# Side-chain replacements in a minibinder against a rhodanese-like protein

The target was a rhodanese-like domain-containing protein from Phaeodactylibacter.

Target sequence: MLPYRALSADLFLVELALTQDAVLLDVRTAKELSDAPPLEGAEHLDYLDDDFDVALDSMDVMRPYFIYDDGGRRALLAVQKMARAGFLQLAYLVGGQAALKREGLMD

Starting binder sequence: DNYIEPRLKAMTDEERRFLFKILDHLEAKIRRAIANKEGGGEEEEEEEEEEEEEEEEEEEAIQFMTKEELKMLLKLVQKIKEMLKKLMQ

All structures and changes in binding described here were predicted by computation, and none was measured.

## Step 1: Leu26 to Tyr

Replacing Leu26 with Tyr in the binder's second helix gave a far poorer predicted binder, so the starting design remained the parent, the best design so far. Leu26 had rested against target Asp10 and Leu11, whereas the variant could not be placed reliably. The site probably had too little room for an aromatic ring.

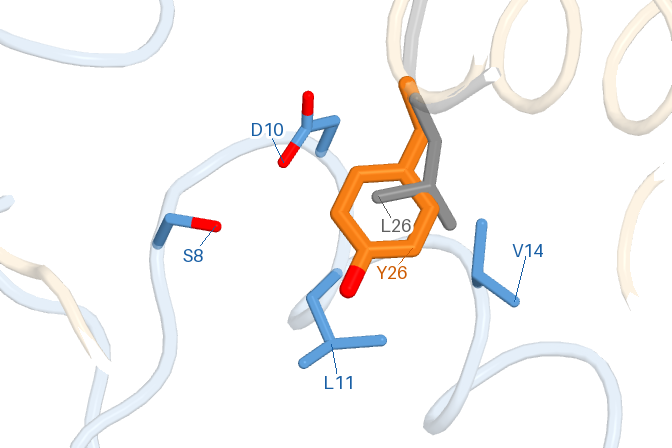
Leu26 to Tyr beside target Ser8, Asp10, Leu11 and Val14, with the old side chain gray, the new one orange and target residues blue. In every panel, a dashed line is a polar contact in that particular model; the text goes by what most predictions agree on, which may be fewer bonds.

## Step 2: Glu14 to Lys, Glu56 to Gly

Glu14 to Lys in helix 2, with Glu56 to Gly in the binder's acidic loop, was expected to help, and both were carried forward. Neither glutamate had held a steady contact. Lys14 just reached target Asp107, while Gly56 stayed unengaged. A positive charge near that aspartate may have been favorable, but such sparse contacts did not settle the cause.

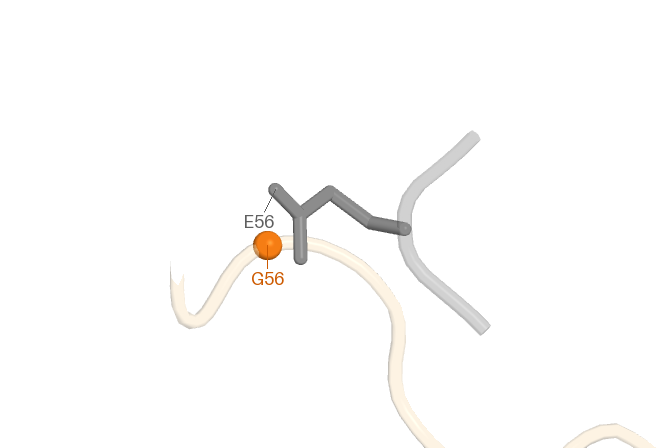
Glu56 to Gly, with the old binder laid onto the new pose and no target residue close enough to draw.

## Step 3: Phe18 to Ile, Glu57 to Ser

With Phe18 to Ile in helix 2 and Glu57 to Ser in the loop, the design was a poorer predicted binder than the parent. The ring had covered target Leu13, Leu105, Met106 and Asp107, none of which Ile18 held. Ser57 lost a faint contact with target Arg102, and binder Lys21 lost its hydrogen bond to the backbone of target Gly104. Removing the ring seemed the likelier cause.

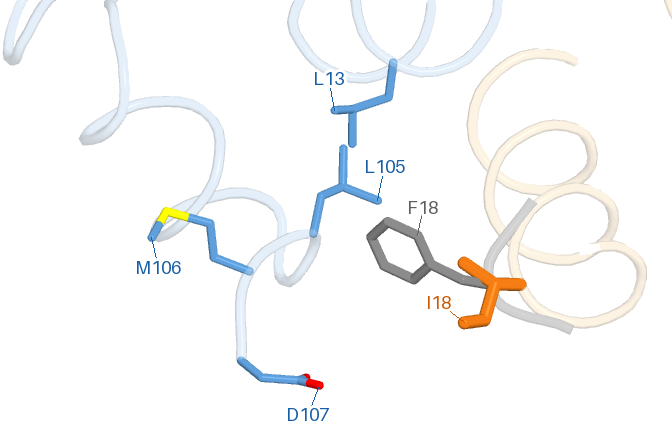
Phe18 to Ile with target Leu13, Leu105, Met106 and Asp107.

## Step 4: His25 to Lys, Glu58 to Trp

His25 to Lys in helix 2, paired with Glu58 to Trp in the loop, was expected to hurt badly. His25 had hydrogen-bonded to target Asp10 and lain against Glu103 and Leu105, while Glu58 had only grazed target Val94. No dependable arrangement emerged for the variant, and the two effects could not be separated.

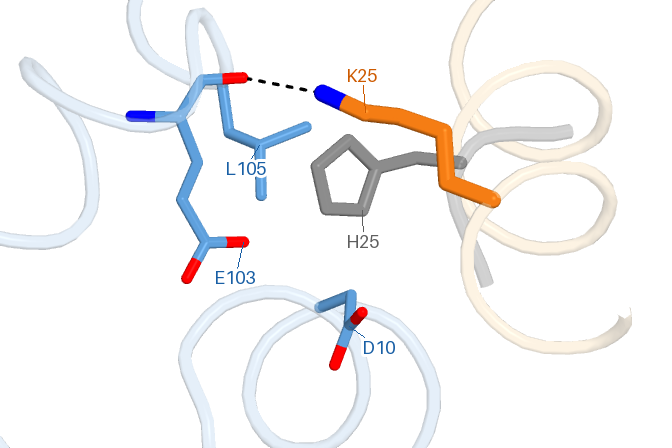
His25 to Lys near target Asp10, Glu103 and Leu105.

## Step 5: His25 to Phe

The single replacement His25 to Phe made a poorer predicted binder. The new ring still met target Asp10, Glu103 and Leu105, but had no donor for the hydrogen bond to Asp10. This suggested that histidine suited the site by combining a compact ring with a polar nitrogen.

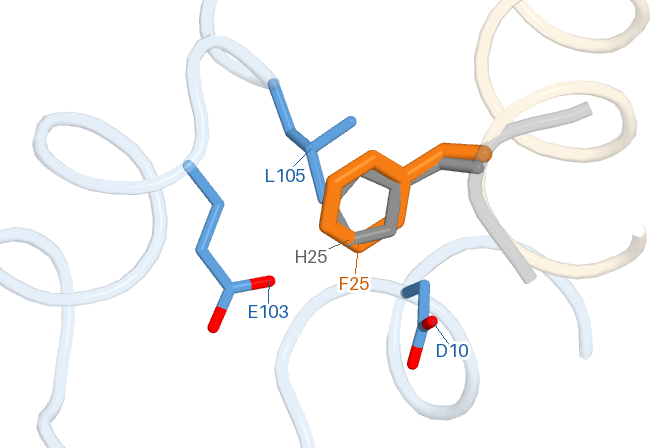
His25 to Phe among target Asp10, Glu103 and Leu105.

## Step 6: Arg7 to Tyr, Glu57 to Arg

Changing Arg7 to Tyr in helix 1 and Glu57 to Arg in the loop produced a much poorer predicted binder. Arg7 had hydrogen-bonded to the backbone of target Ala17 and leaned on Thr19 and Gln20. Tyr7 engaged only Gln20, albeit with a hydrogen bond, and Arg57 found no steady partner. The lost backbone bond may have mattered, as may a positive charge introduced near target Arg102.

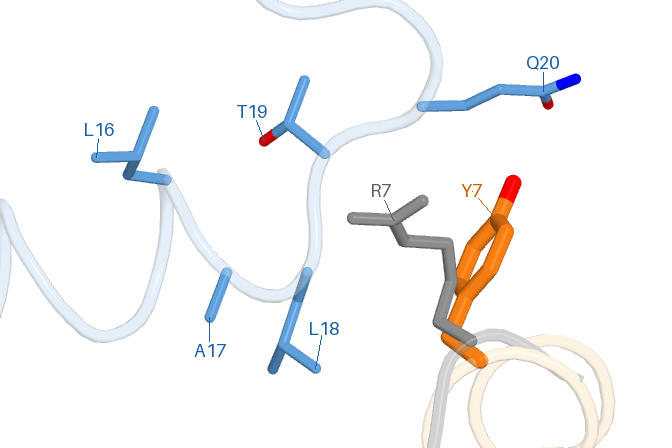
Arg7 to Tyr along the target stretch from Leu16 to Gln20.

## Step 7: Phe18 to Trp, Ile80 to Met

Together, Phe18 to Trp and, in helix 3, Ile80 to Met were expected to hurt. Trp18 kept target Leu13 and hydrogen-bonded to Asp107, but no longer covered Leu105 or Met106. The bond from binder Lys21 to target Gly104 also disappeared. Position 80 brushed target Leu18 either way, which pointed tentatively to a poor fit of the larger ring.

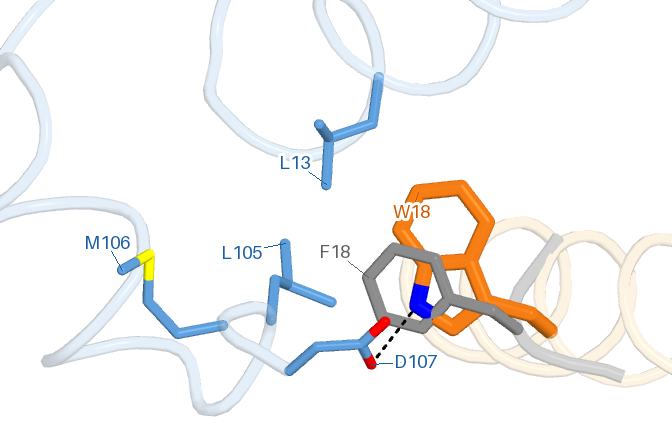
Phe18 to Trp beside target Leu13, Leu105, Met106 and Asp107.

## Step 8: Glu57 to Tyr

Glu57 to Tyr left predicted binding essentially unchanged, and the parent was retained. A marginal contact with target Arg102 gave way to an equally marginal one with Val94, so this loop position appeared to contribute little with either side chain.

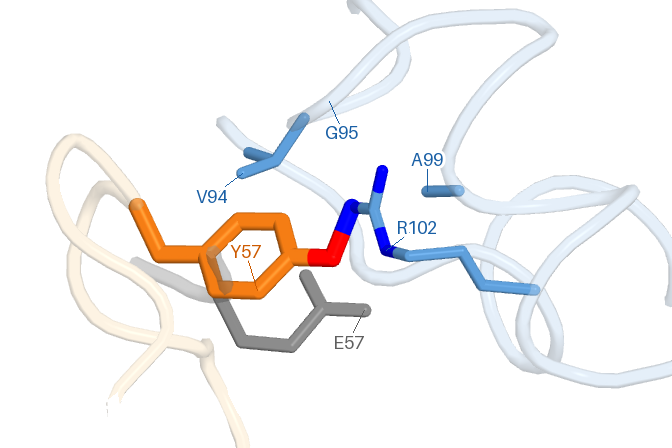
Glu57 to Tyr near target Val94, Gly95, Ala99 and Arg102, with the old binder laid onto the new pose.

## Step 9: Leu8 to Phe, Glu60 to Asp

Leu8 to Phe in helix 1 and Glu60 to Asp in the loop yielded a far poorer predicted binder. Leu8 had only skimmed target Leu18, as Glu60 had target Ser8, yet the variant's placement became uncertain. Those light contacts did not explain so large a loss.

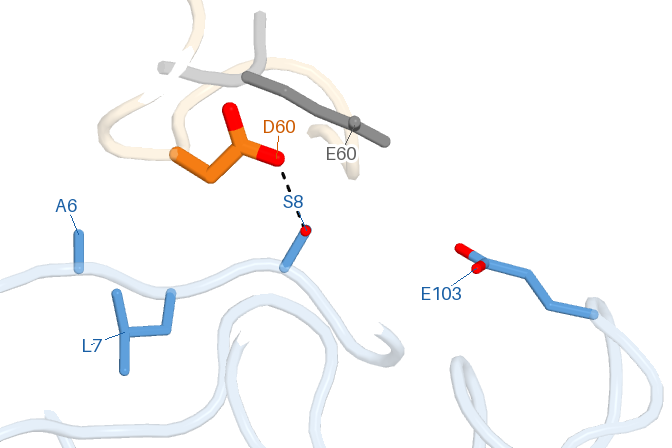
Glu60 to Asp with target Ala6, Leu7, Ser8 and Glu103.

## Step 10: Phe18 to His, Lys21 to Leu

The helix 2 replacements Phe18 to His and Lys21 to Leu were expected to hurt. The smaller, more polar His18 kept only a trace of contact with target Leu105. Leu21, lacking an amino group, gave up the hydrogen bond to the backbone of target Gly104. Both changes plausibly loosened the modelled hold on the target's C-terminal tail.

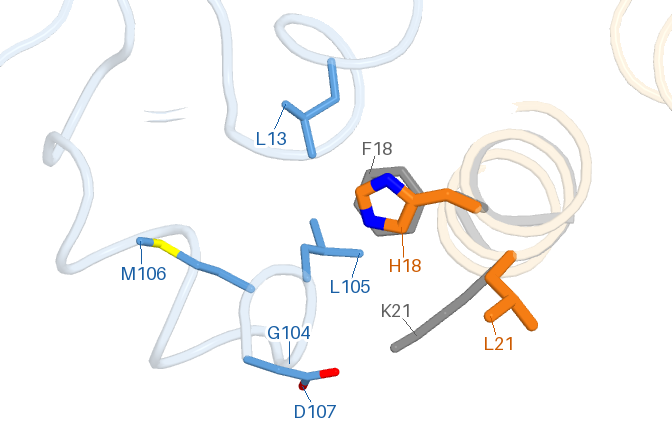
Phe18 to His and Lys21 to Leu with target Leu13 and Gly104 through Asp107.

## Step 11: Ala61 to Glu

Ala61 to Glu, alone in the binder's loop, gave a far better predicted binder, which became the parent. Alanine had made no lasting contact. Glu61 lay against target Arg5 and Leu7, formed a salt bridge with Arg5, and shared a backbone-to-backbone hydrogen bond with Ala6. Binder Ile62 also settled onto target Leu11.

The charge pair probably anchored the loop alongside the target's strand. That apparently outweighed losing the contact of binder Phe18 with target Leu13 and the salt bridge from binder Lys29 to target Asp10.

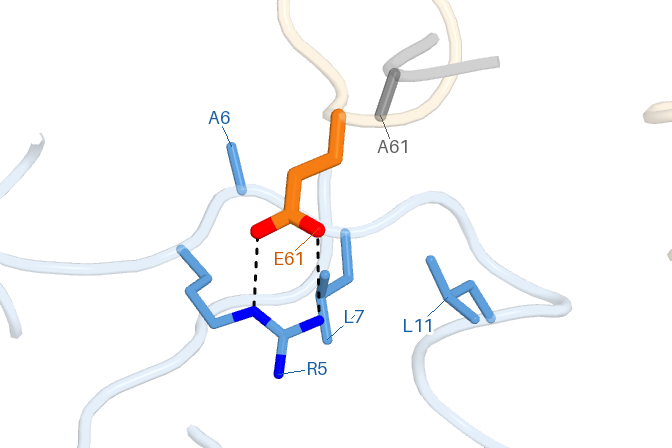
Ala61 to Glu beside target Arg5, Ala6, Leu7 and Leu11.

## Step 12: Ile22 to Ala, Glu58 to Gly

Combining Ile22 to Ala in helix 2 with Glu58 to Gly made a poorer predicted binder than the new parent. Ala22 kept target Asp10 and Leu13 but exchanged Val14 for Leu105, while position 58 stayed unengaged. The binder shifted, its first helix gained new contacts, and its Glu61 lost the backbone bond to target Ala6.

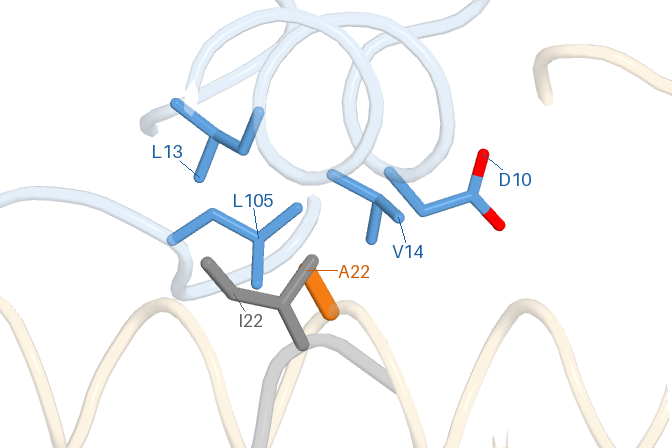
Ile22 to Ala among target Asp10, Leu13, Val14 and Leu105.

## Step 13: Ile22 to Ala

On its own, Ile22 to Ala was also expected to hurt. Position 22 again lost target Val14, Glu61 lost its bond to target Ala6, and binder Ile62 left target Leu11. New helix 1 contacts with target Leu18, Thr19 and Gln20 did not compensate. Isoleucine's bulk probably both covered Val14 and seated the helix in a way that suited the loop.

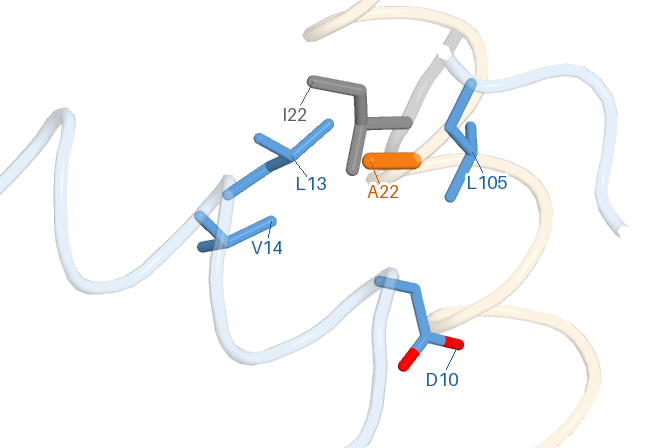
Ile22 to Ala with target Asp10, Leu13, Val14 and Leu105.

## Step 14: Leu26 to Lys, Glu60 to Leu

The variant carrying Leu26 to Lys and Glu60 to Leu was a much poorer predicted binder. In the parent, Leu26 sat against target Asp10 and Leu11, and Glu60 against target Ser8 and Val94. The variant gave no trustworthy complex. Burying a charge beside Leu11 may have been costly despite the nearby aspartate, though the loop replacement could have contributed.

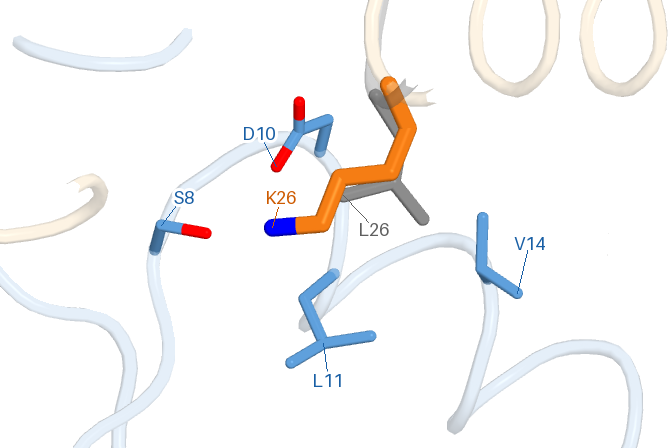
Leu26 to Lys near target Ser8, Asp10, Leu11 and Val14.

## Step 15: Ile22 to Val, Glu61 to Ile

Ile22 to Val with Glu61 to Ile was expected to hurt. Val22 preserved the contacts with target Asp10, Leu13 and Val14. Ile61 merely grazed target Arg5, Ala6 and Leu7, without the salt bridge or backbone bond. Position 61 was thus the likelier source of the loss, which new bonds from binder Lys29 to target Ser8 and Asp10 did not offset.

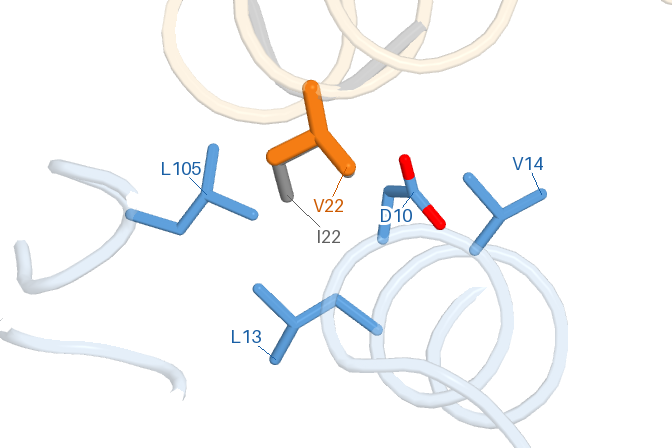
Ile22 to Val beside target Asp10, Leu13, Val14 and Leu105.

## Step 16: Leu26 to Met, Glu61 to Leu

Leu26 to Met and Glu61 to Leu resulted in a far poorer predicted binder. Met26 met target Asp10 and Val14 but not Leu11, and Leu61 held nothing steadily. Binder Glu60 and Ile62 also came away from target Ser8 and Leu11, respectively. The loop seemed to have lost its anchor, although methionine's share of the damage was unknown.

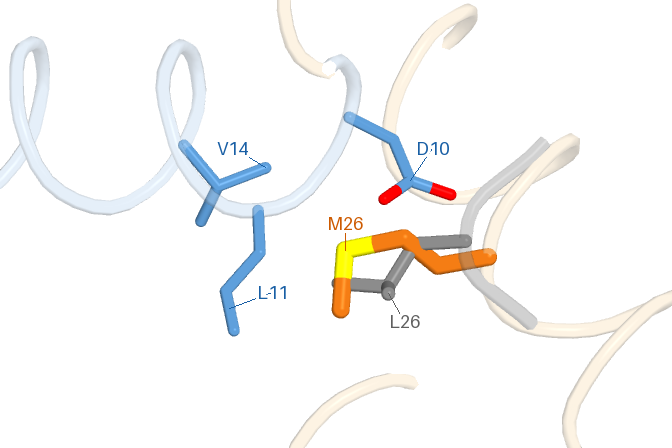
Leu26 to Met with target Asp10, Leu11 and Val14.

## Step 17: Glu59 to Val, Glu60 to His

In the loop, Glu59 to Val and Glu60 to His were together expected to hurt. Position 59 remained peripheral. His60 lay against target Leu7 and made backbone hydrogen bonds with Ala6 and Ser8, but binder Glu61 lost its salt bridge to target Arg5, and Lys21 its bond to target Gly104. The added backbone pairing was apparently worth less than the interactions lost.

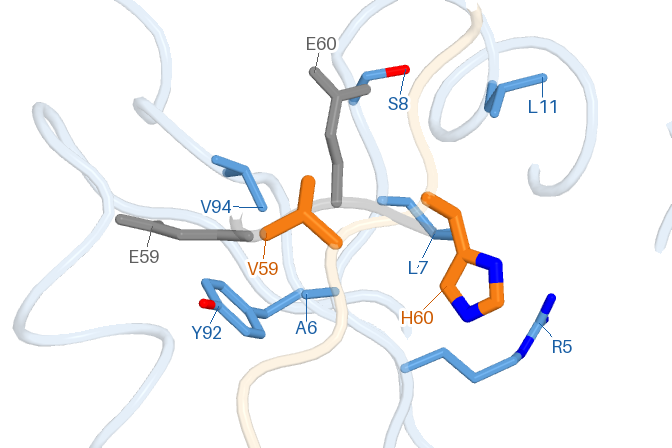
Glu59 to Val and Glu60 to His near target Arg5 through Ser8, Leu11, Tyr92 and Val94.

## Step 18: Tyr3 to Met, Lys29 to Asn

Tyr3 to Met in helix 1 and Lys29 to Asn in helix 2 made a better predicted binder, and both entered the parent. Met3 lightly touched target Gln20, where tyrosine had lacked a steady contact. Lys29 had rested on target Ser8, whereas Asn29 hydrogen-bonded to target Asp10. Binder Glu60 also gained target Leu7. The short amide may have suited Asp10, but neither replacement was tested alone.

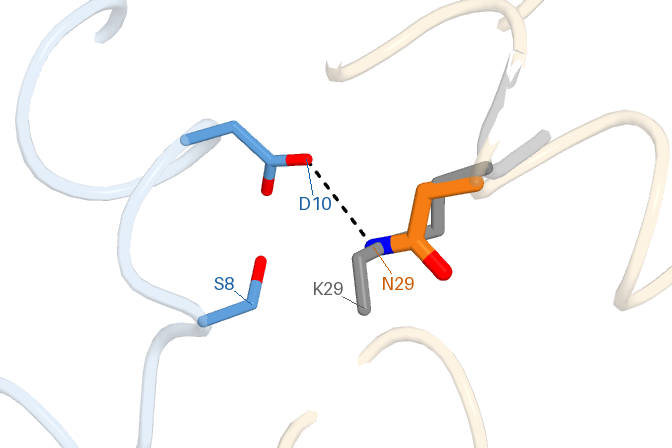
Lys29 to Asn beside target Ser8 and Asp10.

## Step 19: Leu26 to Tyr, Glu61 to Lys

Pairing Leu26 to Tyr with Glu61 to Lys was expected to hurt severely, and the parent stood. Tyr26 retained target Asp10 and Val14 but lost Leu11. Lys61 left target Arg5, Ala6 and Leu7 for a glancing contact with Ser8, consistent with repulsion from the arginine. Binder Phe18 also lost target Leu105 and Met106. Both replacements probably contributed.

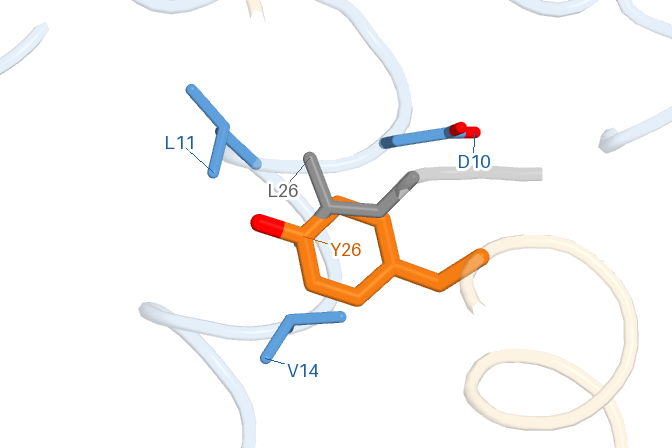
Leu26 to Tyr with target Asp10, Leu11 and Val14.

## The final design

The best design came from step 18 and was a far better predicted binder than the start, with a confidently modelled interface. It carried Tyr3 to Met, Glu14 to Lys, Lys29 to Asn, Glu56 to Gly and Ala61 to Glu.

Final binder sequence: DNMIEPRLKAMTDKERRFLFKILDHLEANIRRAIANKEGGGEEEEEEEEEEEEEEGEEEEEIQFMTKEELKMLLKLVQKIKEMLKKLMQ

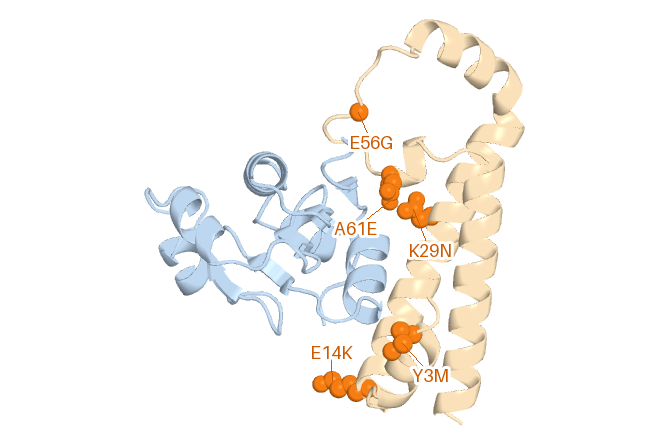
The whole final complex, with the target pale blue, the binder pale orange and side chains that differ from the start as orange spheres.

## What this target wanted from a binder

The predictions favored an aliphatic face on helix 2, formed by Leu19, Ile22, Leu23 and Leu26, over target Leu11, Leu13 and Val14. Beside it, they favored hydrogen-bond donors for target Asp10, namely His25 and, less certainly, Asn29. Binder Phe18 covered the target's tail, while the long, basic Arg7 and Lys21 reached the backbones of target Ala17 and Gly104, respectively. The clearest gain came from glutamate at binder position 61, which paired with target Arg5 and bonded to the adjoining strand.

On the binder, single replacements argued against tyrosine at 26, alanine at 22 and a ring without a donor at 25. Paired replacements argued more tentatively against lysine or methionine at 26, against exchanging Arg7, Phe18 or Glu60, and against hydrophobic or positive side chains at 61. The favored loop kept its salt bridge to target Arg5, even over an alternative with more backbone pairing.